User: A methionine on a target loop sits among side chains from two binder helices. The target is a MmcQ/YjbR family DNA-binding protein from an unclassified Phenylobacterium, and its partner is a 67-residue minibinder.

Target: MTEAEFRALCLSFPDAVEGFNMGSTYFKANGKDLARLLGGGRAYFTGVPVEEVEMLVEAEPGTYWADNHYKNARCVVAQLEPLSAEVARGFLERRFRQVAKKAVLKAWEG

Starting binder: MVTFEDLTIKQQIYAIAVDNPGEDVPALYKELIAELKSRGLYEDFKKAIKEGDEYRIFEIIAEAFNQ

Computed backbone of the complex, before any changes:
Amino acid sequence: MTEAEFRALCLSFPDAVEGFNMGSTYFKANGKDLARLLGGGRAYFTGVPVEEVEMLVEAEPGTYWADNHYKNARCVVAQLEPLSAEVARGFLERRFRQVAKKAVLKAWEG
Amino acid sequence: MVTFEDLTIKQQIYAIAVDNPGEDVPALYKELIAELKSRGLYEDFKKAIKEGDEYRIFEIIAEAFNQ
């Protein structure tokens, strides 16, 4: 997916805001990162279980990057070009569920 | 002047951790602080944070993780 498509997807979440700090574009909900655009067609995803980060990098090392130390955070960097909107939405929805206020999440889910 | 784009992906993740010290990535922020202390860079880092000097923060991160 393109950066423009990714931006639109991030901003589709309730109360999502775009900003820039510490050298990257962020998308936040409830004051916490949903994701970031790092430049060079790369996105940063957080709130990813460490075991999943390891599996993603092993399965698709041309798409995903993570530090090879176990103590690294629950985050992964992805190339956007090979990344589908469905996969990106999966990362974003999981993170949104982790950070959203309960009332907002309940309204979003229906 | 070290820009975000000059940083390795690992160094960029530590820069993001600076912007999110209270998030679910506290291990990276703690690792950053520990490495800065071991290299004698922590006081410079605190000053750069207080001054909002992002390029100095990037320089310090690059020096701390210069692999």

How do they meet?

Reply: That methionine, target M22, lies against binder helices 1 and 4. Helix 1 also crosses the target's R36, Y44, W65 and V77. All structures and outcomes here come from computational predictions assessed at the interface, not from measurements.

User: What does the first step do, with binder edits E5->Y, L28->W and E31->Y?

Reply: It underperforms the start by a wide margin in silico. Originally, L28 in helix 2 rests on target A73, while loop residue E5 and helix 2's E31 only graze the target. The aromatics may be too bulky, but the variant cannot be placed reliably enough to tell. The start remains the current lead.

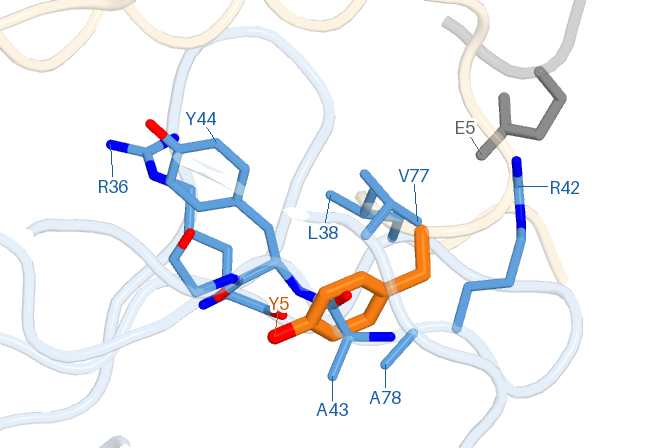
E5->Y is overlaid on the earlier pose, with the old side chain gray, the new one orange, and target residues including L38, R42 and Y44 blue. These views use one predicted model apiece and draw its polar contacts as dashes; the discussion ignores those that don't recur across predictions.

User: What about A15->V in helix 1?

Reply: The modelled interface improves, and this becomes the current lead. Alanine hardly reaches target M22, whereas valine nestles against it, probably burying more nonpolar surface. Binder L28 also gains contact with target Y70.

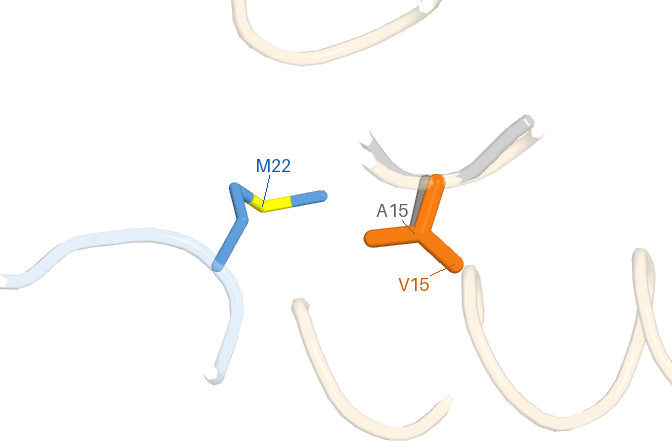
A15->V is shown beside target M22.

User: And F4->Y, D19->E, E31->D and F58->Y?

Reply: These are predicted to destabilize the complex greatly. In the current lead, F4 lies on target G23, S24 and L38, D19 pairs with target R36, E31 meets target Y70, and F58 touches target M22. With no dependable placement for the variant, the cause stays unclear.

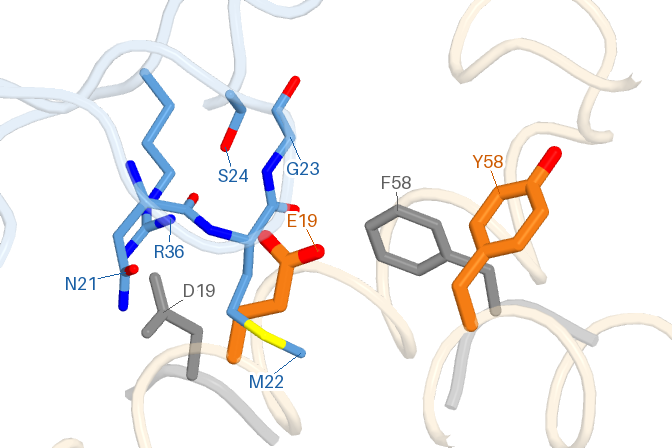
D19->E and F58->Y are overlaid on the earlier pose near target N21, M22 and R36.

User: How does I16->V in helix 1 fare?

Reply: The modelled interaction is essentially unchanged, so the current lead stays. Valine reaches target R36 and Y44 as isoleucine does, suggesting that the extra carbon adds little.

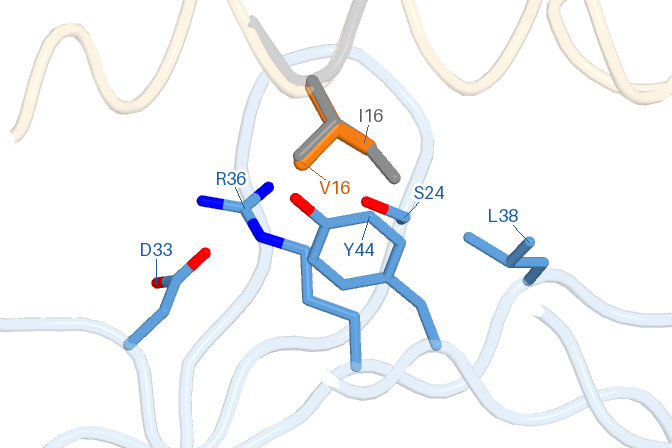
I16->V is shown with target R36, L38 and Y44.

User: What if I16->V comes with P26->A and I49->R?

Reply: This step outperforms the current lead in silico, and all three edits carry forward. V16 keeps the same partners, and positions 26 and 49, in helices 2 and 3, have no lasting target contact before or after. Binder D24 settles against target R74 with a hydrogen bond between their backbones, although E31 leaves target Y70 and E54 loses its hydrogen bond to target M22. The distant edits may adjust the binder's shape, but neither is isolated.

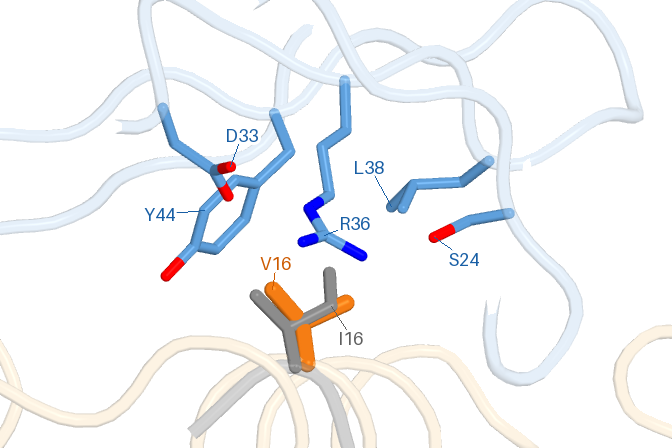
I16->V appears among target D33, R36 and Y44.

User: What comes of E23->D, I33->R and A34->S?

Reply: The modelled interface holds about level, and the current lead stays. Loop position 23 and helix 2 positions 33 and 34 engage the target steadily in neither version, which fits.

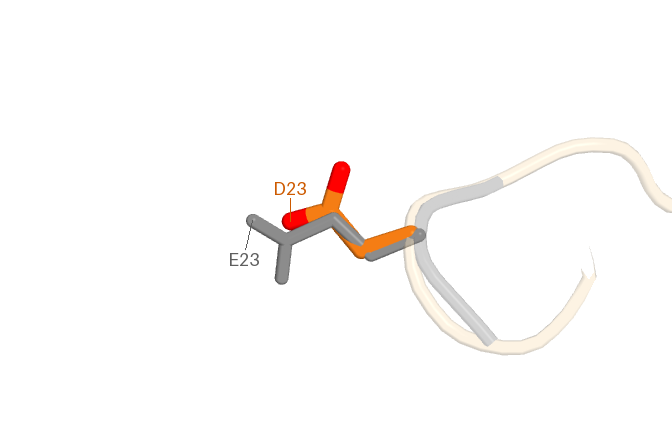
E23->D is shown with no target residue close enough to draw.

User: And E23->D, I33->R and A34->S with G52->E?

Reply: Together they are predicted to stabilize the complex, so all four enter the current lead. D23 just brushes target R74. D24 gives up its salt bridge to target R74 and gains a hydrogen bond to target T46, while N20 shifts its hydrogen bond to the backbone of target D33. Comparison with the previous step points to G52->E, at least in this combination. That loop residue has no lasting target contact, so its effect is presumably indirect.

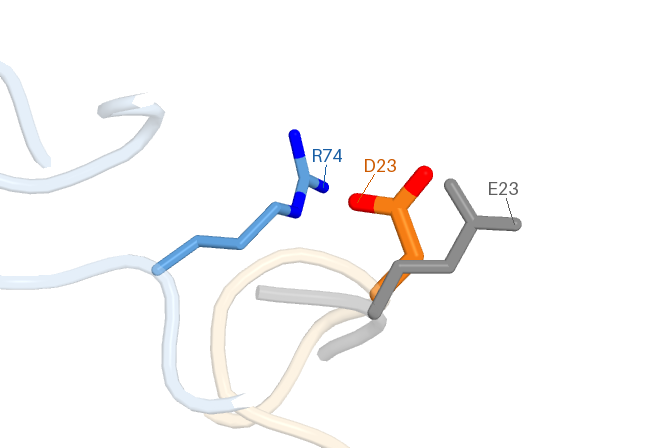
E23->D is shown near target R74.

User: How about I9->P, A27->D and F58->Y?

Reply: The modelled interaction gets much weaker. I9 in helix 1 spans target R42, W65 and V77, while proline keeps only the tryptophan. D27 hydrogen-bonds to target N72 but lacks alanine's contact with target Y70, and Y58 hydrogen-bonds to the target backbone at M22 and G23. Lost nonpolar contact may outweigh these new bonds.

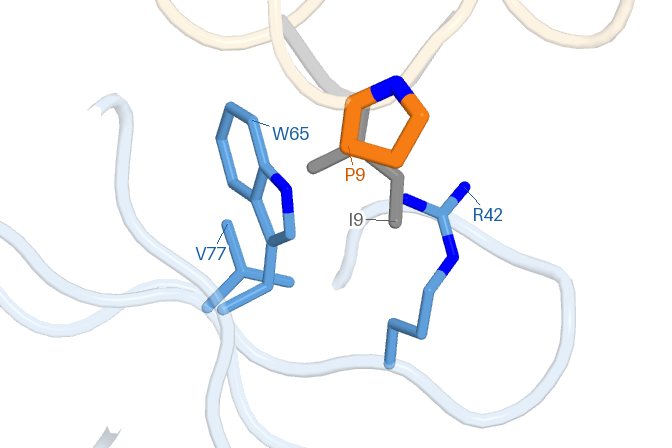
I9->P is shown with target R42, W65 and V77.

User: What does K10->T in helix 1 do?

Reply: It underperforms in silico. Lysine lays its long chain against target W65 and forms a salt bridge with target D67. Threonine hydrogen-bonds to that aspartate but loses the charge pair and the tryptophan contact, so reach and charge probably matter here.

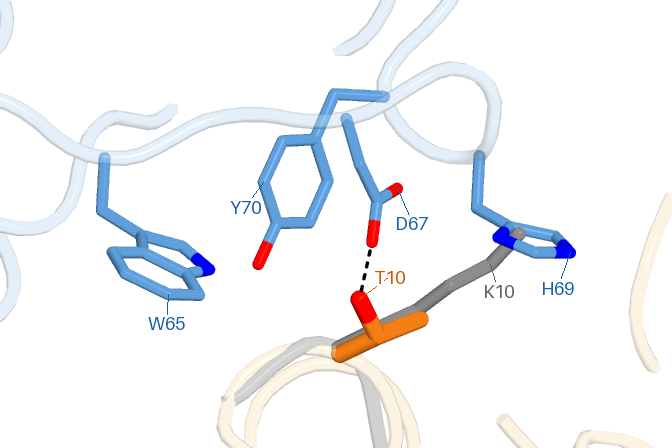
K10->T is shown with target W65, D67, H69 and Y70.

User: And I9->V, L28->I and K30->E?

Reply: The modelled interface deteriorates, and the contacts do not readily explain why. V9 keeps isoleucine's partners, I28 adds target Y70, Y14 hydrogen-bonds to that same tyrosine, and position 30 in helix 2 stays out of the interface. Binder D24 does sit less snugly on target T46.

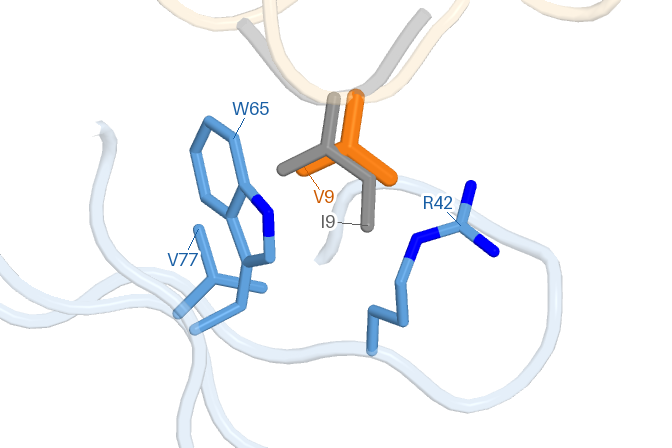
I9->V is shown beside target R42, W65 and V77.

User: What about I9->F, V16->L and D19->E, all in helix 1?

Reply: They are predicted to destabilize the complex severely. F9 loses target V77, while L16 adds target L38. E19 keeps the salt bridge to target R36 and adds one to target K28, but no longer lies closely against target N21 and R36. Each side chain grows, so the helix may seat less well.

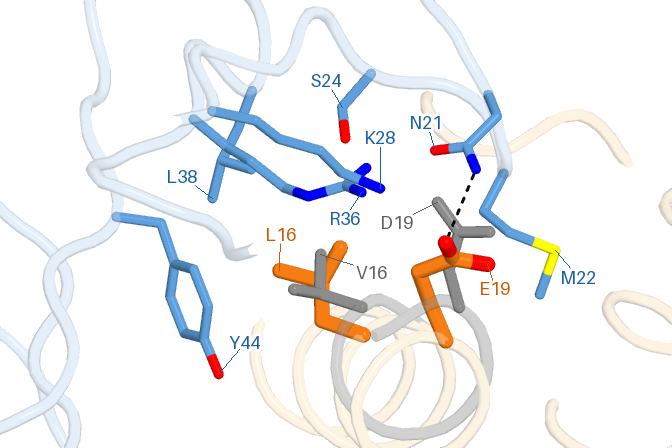
D19->E and V16->L are shown with target N21, K28, R36 and L38.

User: How do F4->I, K10->R, N20->D and K30->L fare?

Reply: This step heavily underperforms in silico. I4 retains target G23 but loses target S24 and L38. R10 preserves the salt bridge yet leaves target W65. In the loop after helix 1, D20 puts a negative charge beside target D33, where asparagine donates a hydrogen bond. Any of these could contribute, while L30 stays clear of the target.

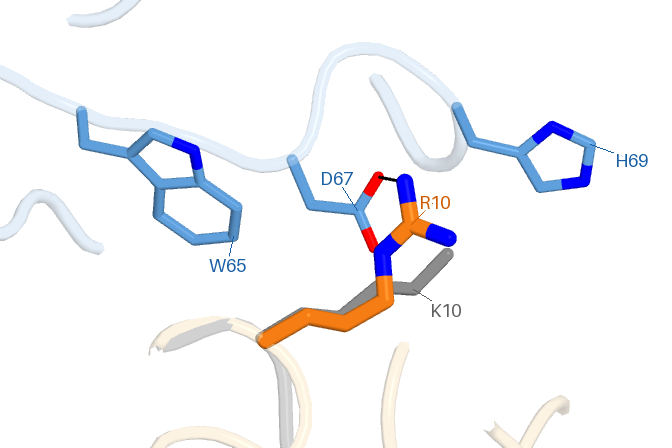
K10->R is shown with target W65, D67 and H69.

User: And F4->W, I9->K, I13->A and E31->P?

Reply: The modelled interface deteriorates sharply, and no trustworthy arrangement emerges. In the current lead, I9 and I13 cover target W65 and V77, with I13 also reaching target Y44. Lysine and alanine would plausibly cover this patch poorly, and proline could disrupt helix 2.

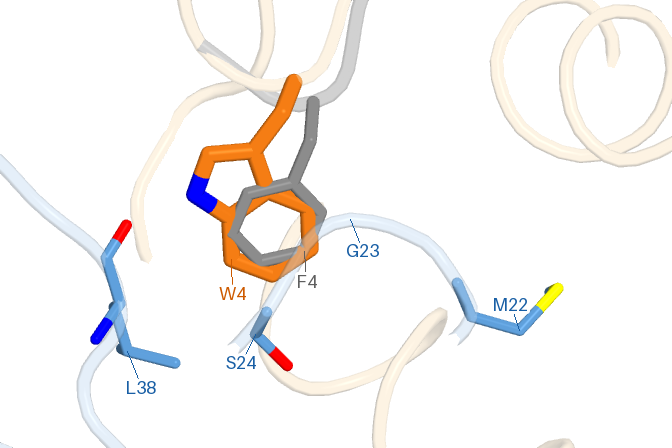
F4->W is overlaid on the earlier pose near target M22, G23, S24 and L38.

User: What follows from L28->Y, E31->I and F58->L?

Reply: The modelled interaction becomes far weaker. Y28 extends beyond target A73 to target C75 and hydrogen-bonds to the backbone of target D67, while I31 keeps target Y70. In helix 4, L58 scarcely reaches target M22, which phenylalanine presses against. Uncovering the methionine may be costly, though bulk at position 28 could also matter.

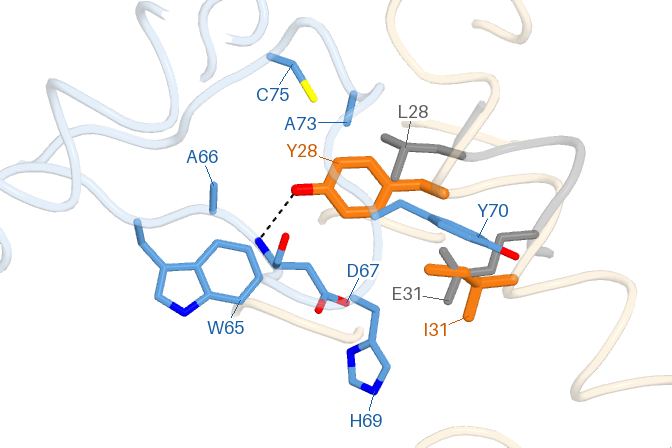
L28->Y and E31->I are shown with target D67, Y70, A73 and C75.

User: How about F4->W, I9->K and Q12->E?

Reply: The set is predicted to destabilize the complex substantially. W4 adds hydrogen bonds to the target backbone at G23 and L38, and E12 in helix 1 turns a glancing contact with target R42 into a salt bridge. However, K9 loses target V77 and brings positive charge near that arginine, which may outweigh the gains.

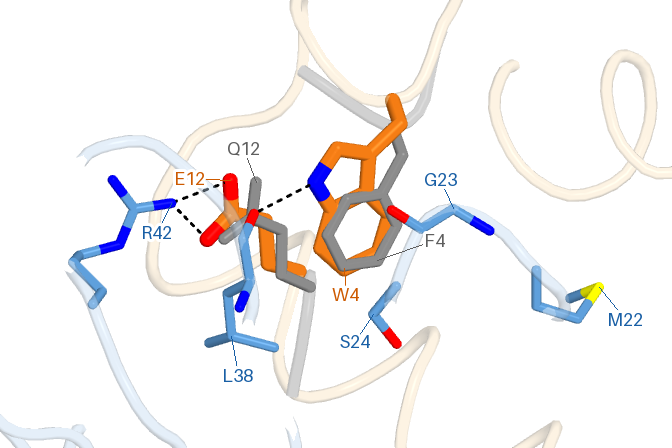
F4->W and Q12->E are shown with target G23, L38 and R42.

User: And I9->E, N20->H, V25->F and A27->D?

Reply: The variant underperforms greatly in silico. E9 forms a salt bridge with target R42 but loses target V77. H20 switches its hydrogen bond from target D33 to target R36, and loop residue F25 settles on target Y44 and C75. D27 loses target Y70 and only skims target N72. Charges replacing nonpolar residues are a plausible cause.

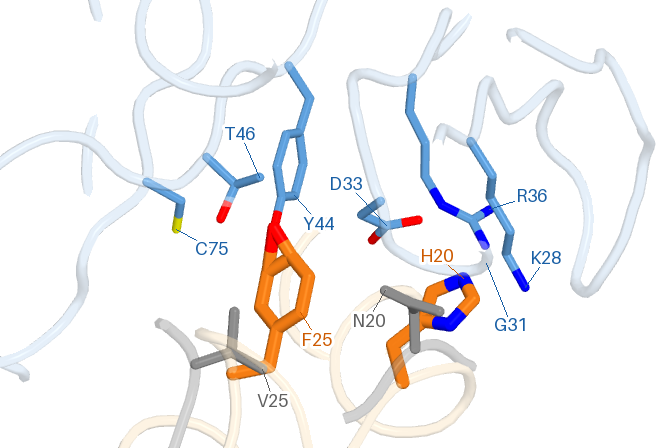
N20->H and V25->F are shown with target D33, R36, Y44 and C75.

User: What about F4->W, D24->W and E54->S?

Reply: The modelled interaction weakens. W4 again adds backbone hydrogen bonds and now touches target M22. W24 leans on target G47 and R74 but forfeits aspartate's hydrogen bonds and its salt bridge to target R95. S54 in helix 4 all but loses target M22. These losses may dominate, though no edit is isolated.

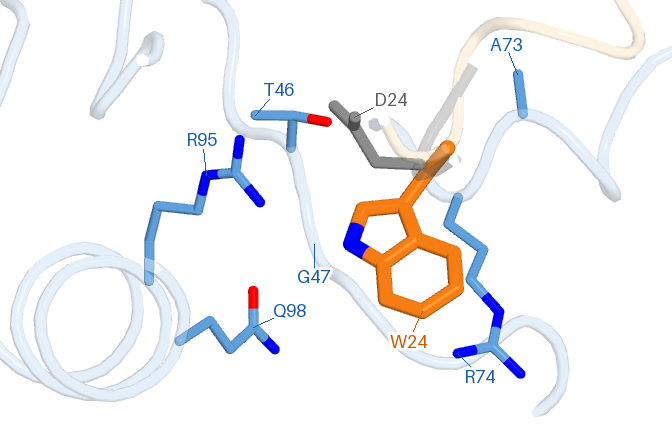
D24->W is shown with target T46, G47, R74 and R95.

User: Which design comes out best overall?

Reply: The one carrying A15->V, I16->V, E23->D, P26->A, I33->R, A34->S, I49->R and G52->E. It far outperforms the start in silico, and its interface is predicted with confidence.

Final binder: MVTFEDLTIKQQIYVVAVDNPGDDVAALYKELRSELKSRGLYEDFKKARKEEDEYRIFEIIAEAFNQ

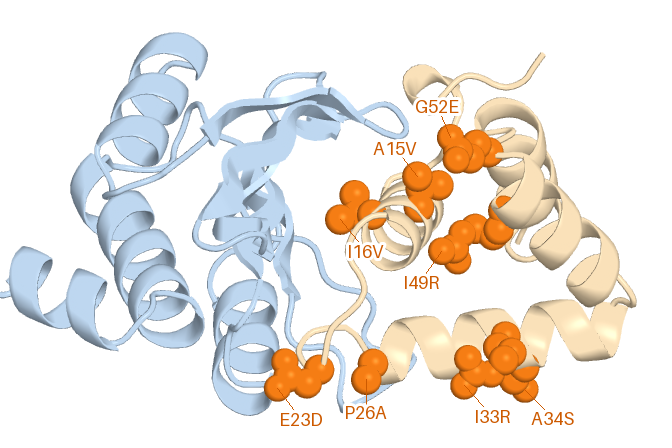
The final complex shows the target in pale blue and the binder in pale orange, with side chains that differ from the start as orange spheres.

User: So what does this target want from a binder?

Reply: The predictions favor enclosing target M22 with binder V15, I57, F58 and the side chain of E54. They favor isoleucines at binder positions 9 and 13 over target W65 and V77, valine or isoleucine at position 16, phenylalanine at position 4 against target L38, and nonpolar A27 and L28 in helix 2.

Among polar contacts, they favor a long, positive K10 spanning target W65 and D67, a short, acidic D19 at target R36, a neutral N20 beside target D33, and an acidic D24 near target T46 and R95. Edits away from the interface can also help.

The predictions disfavor threonine at position 10, as well as combinations that replace I9, put aromatics at position 28, alter F58 or set an acid beside target D33, although grouped edits leave individual blame uncertain. Extra hydrogen bonds and salt bridges repeatedly fail to rescue modelled interfaces that give up close nonpolar contact.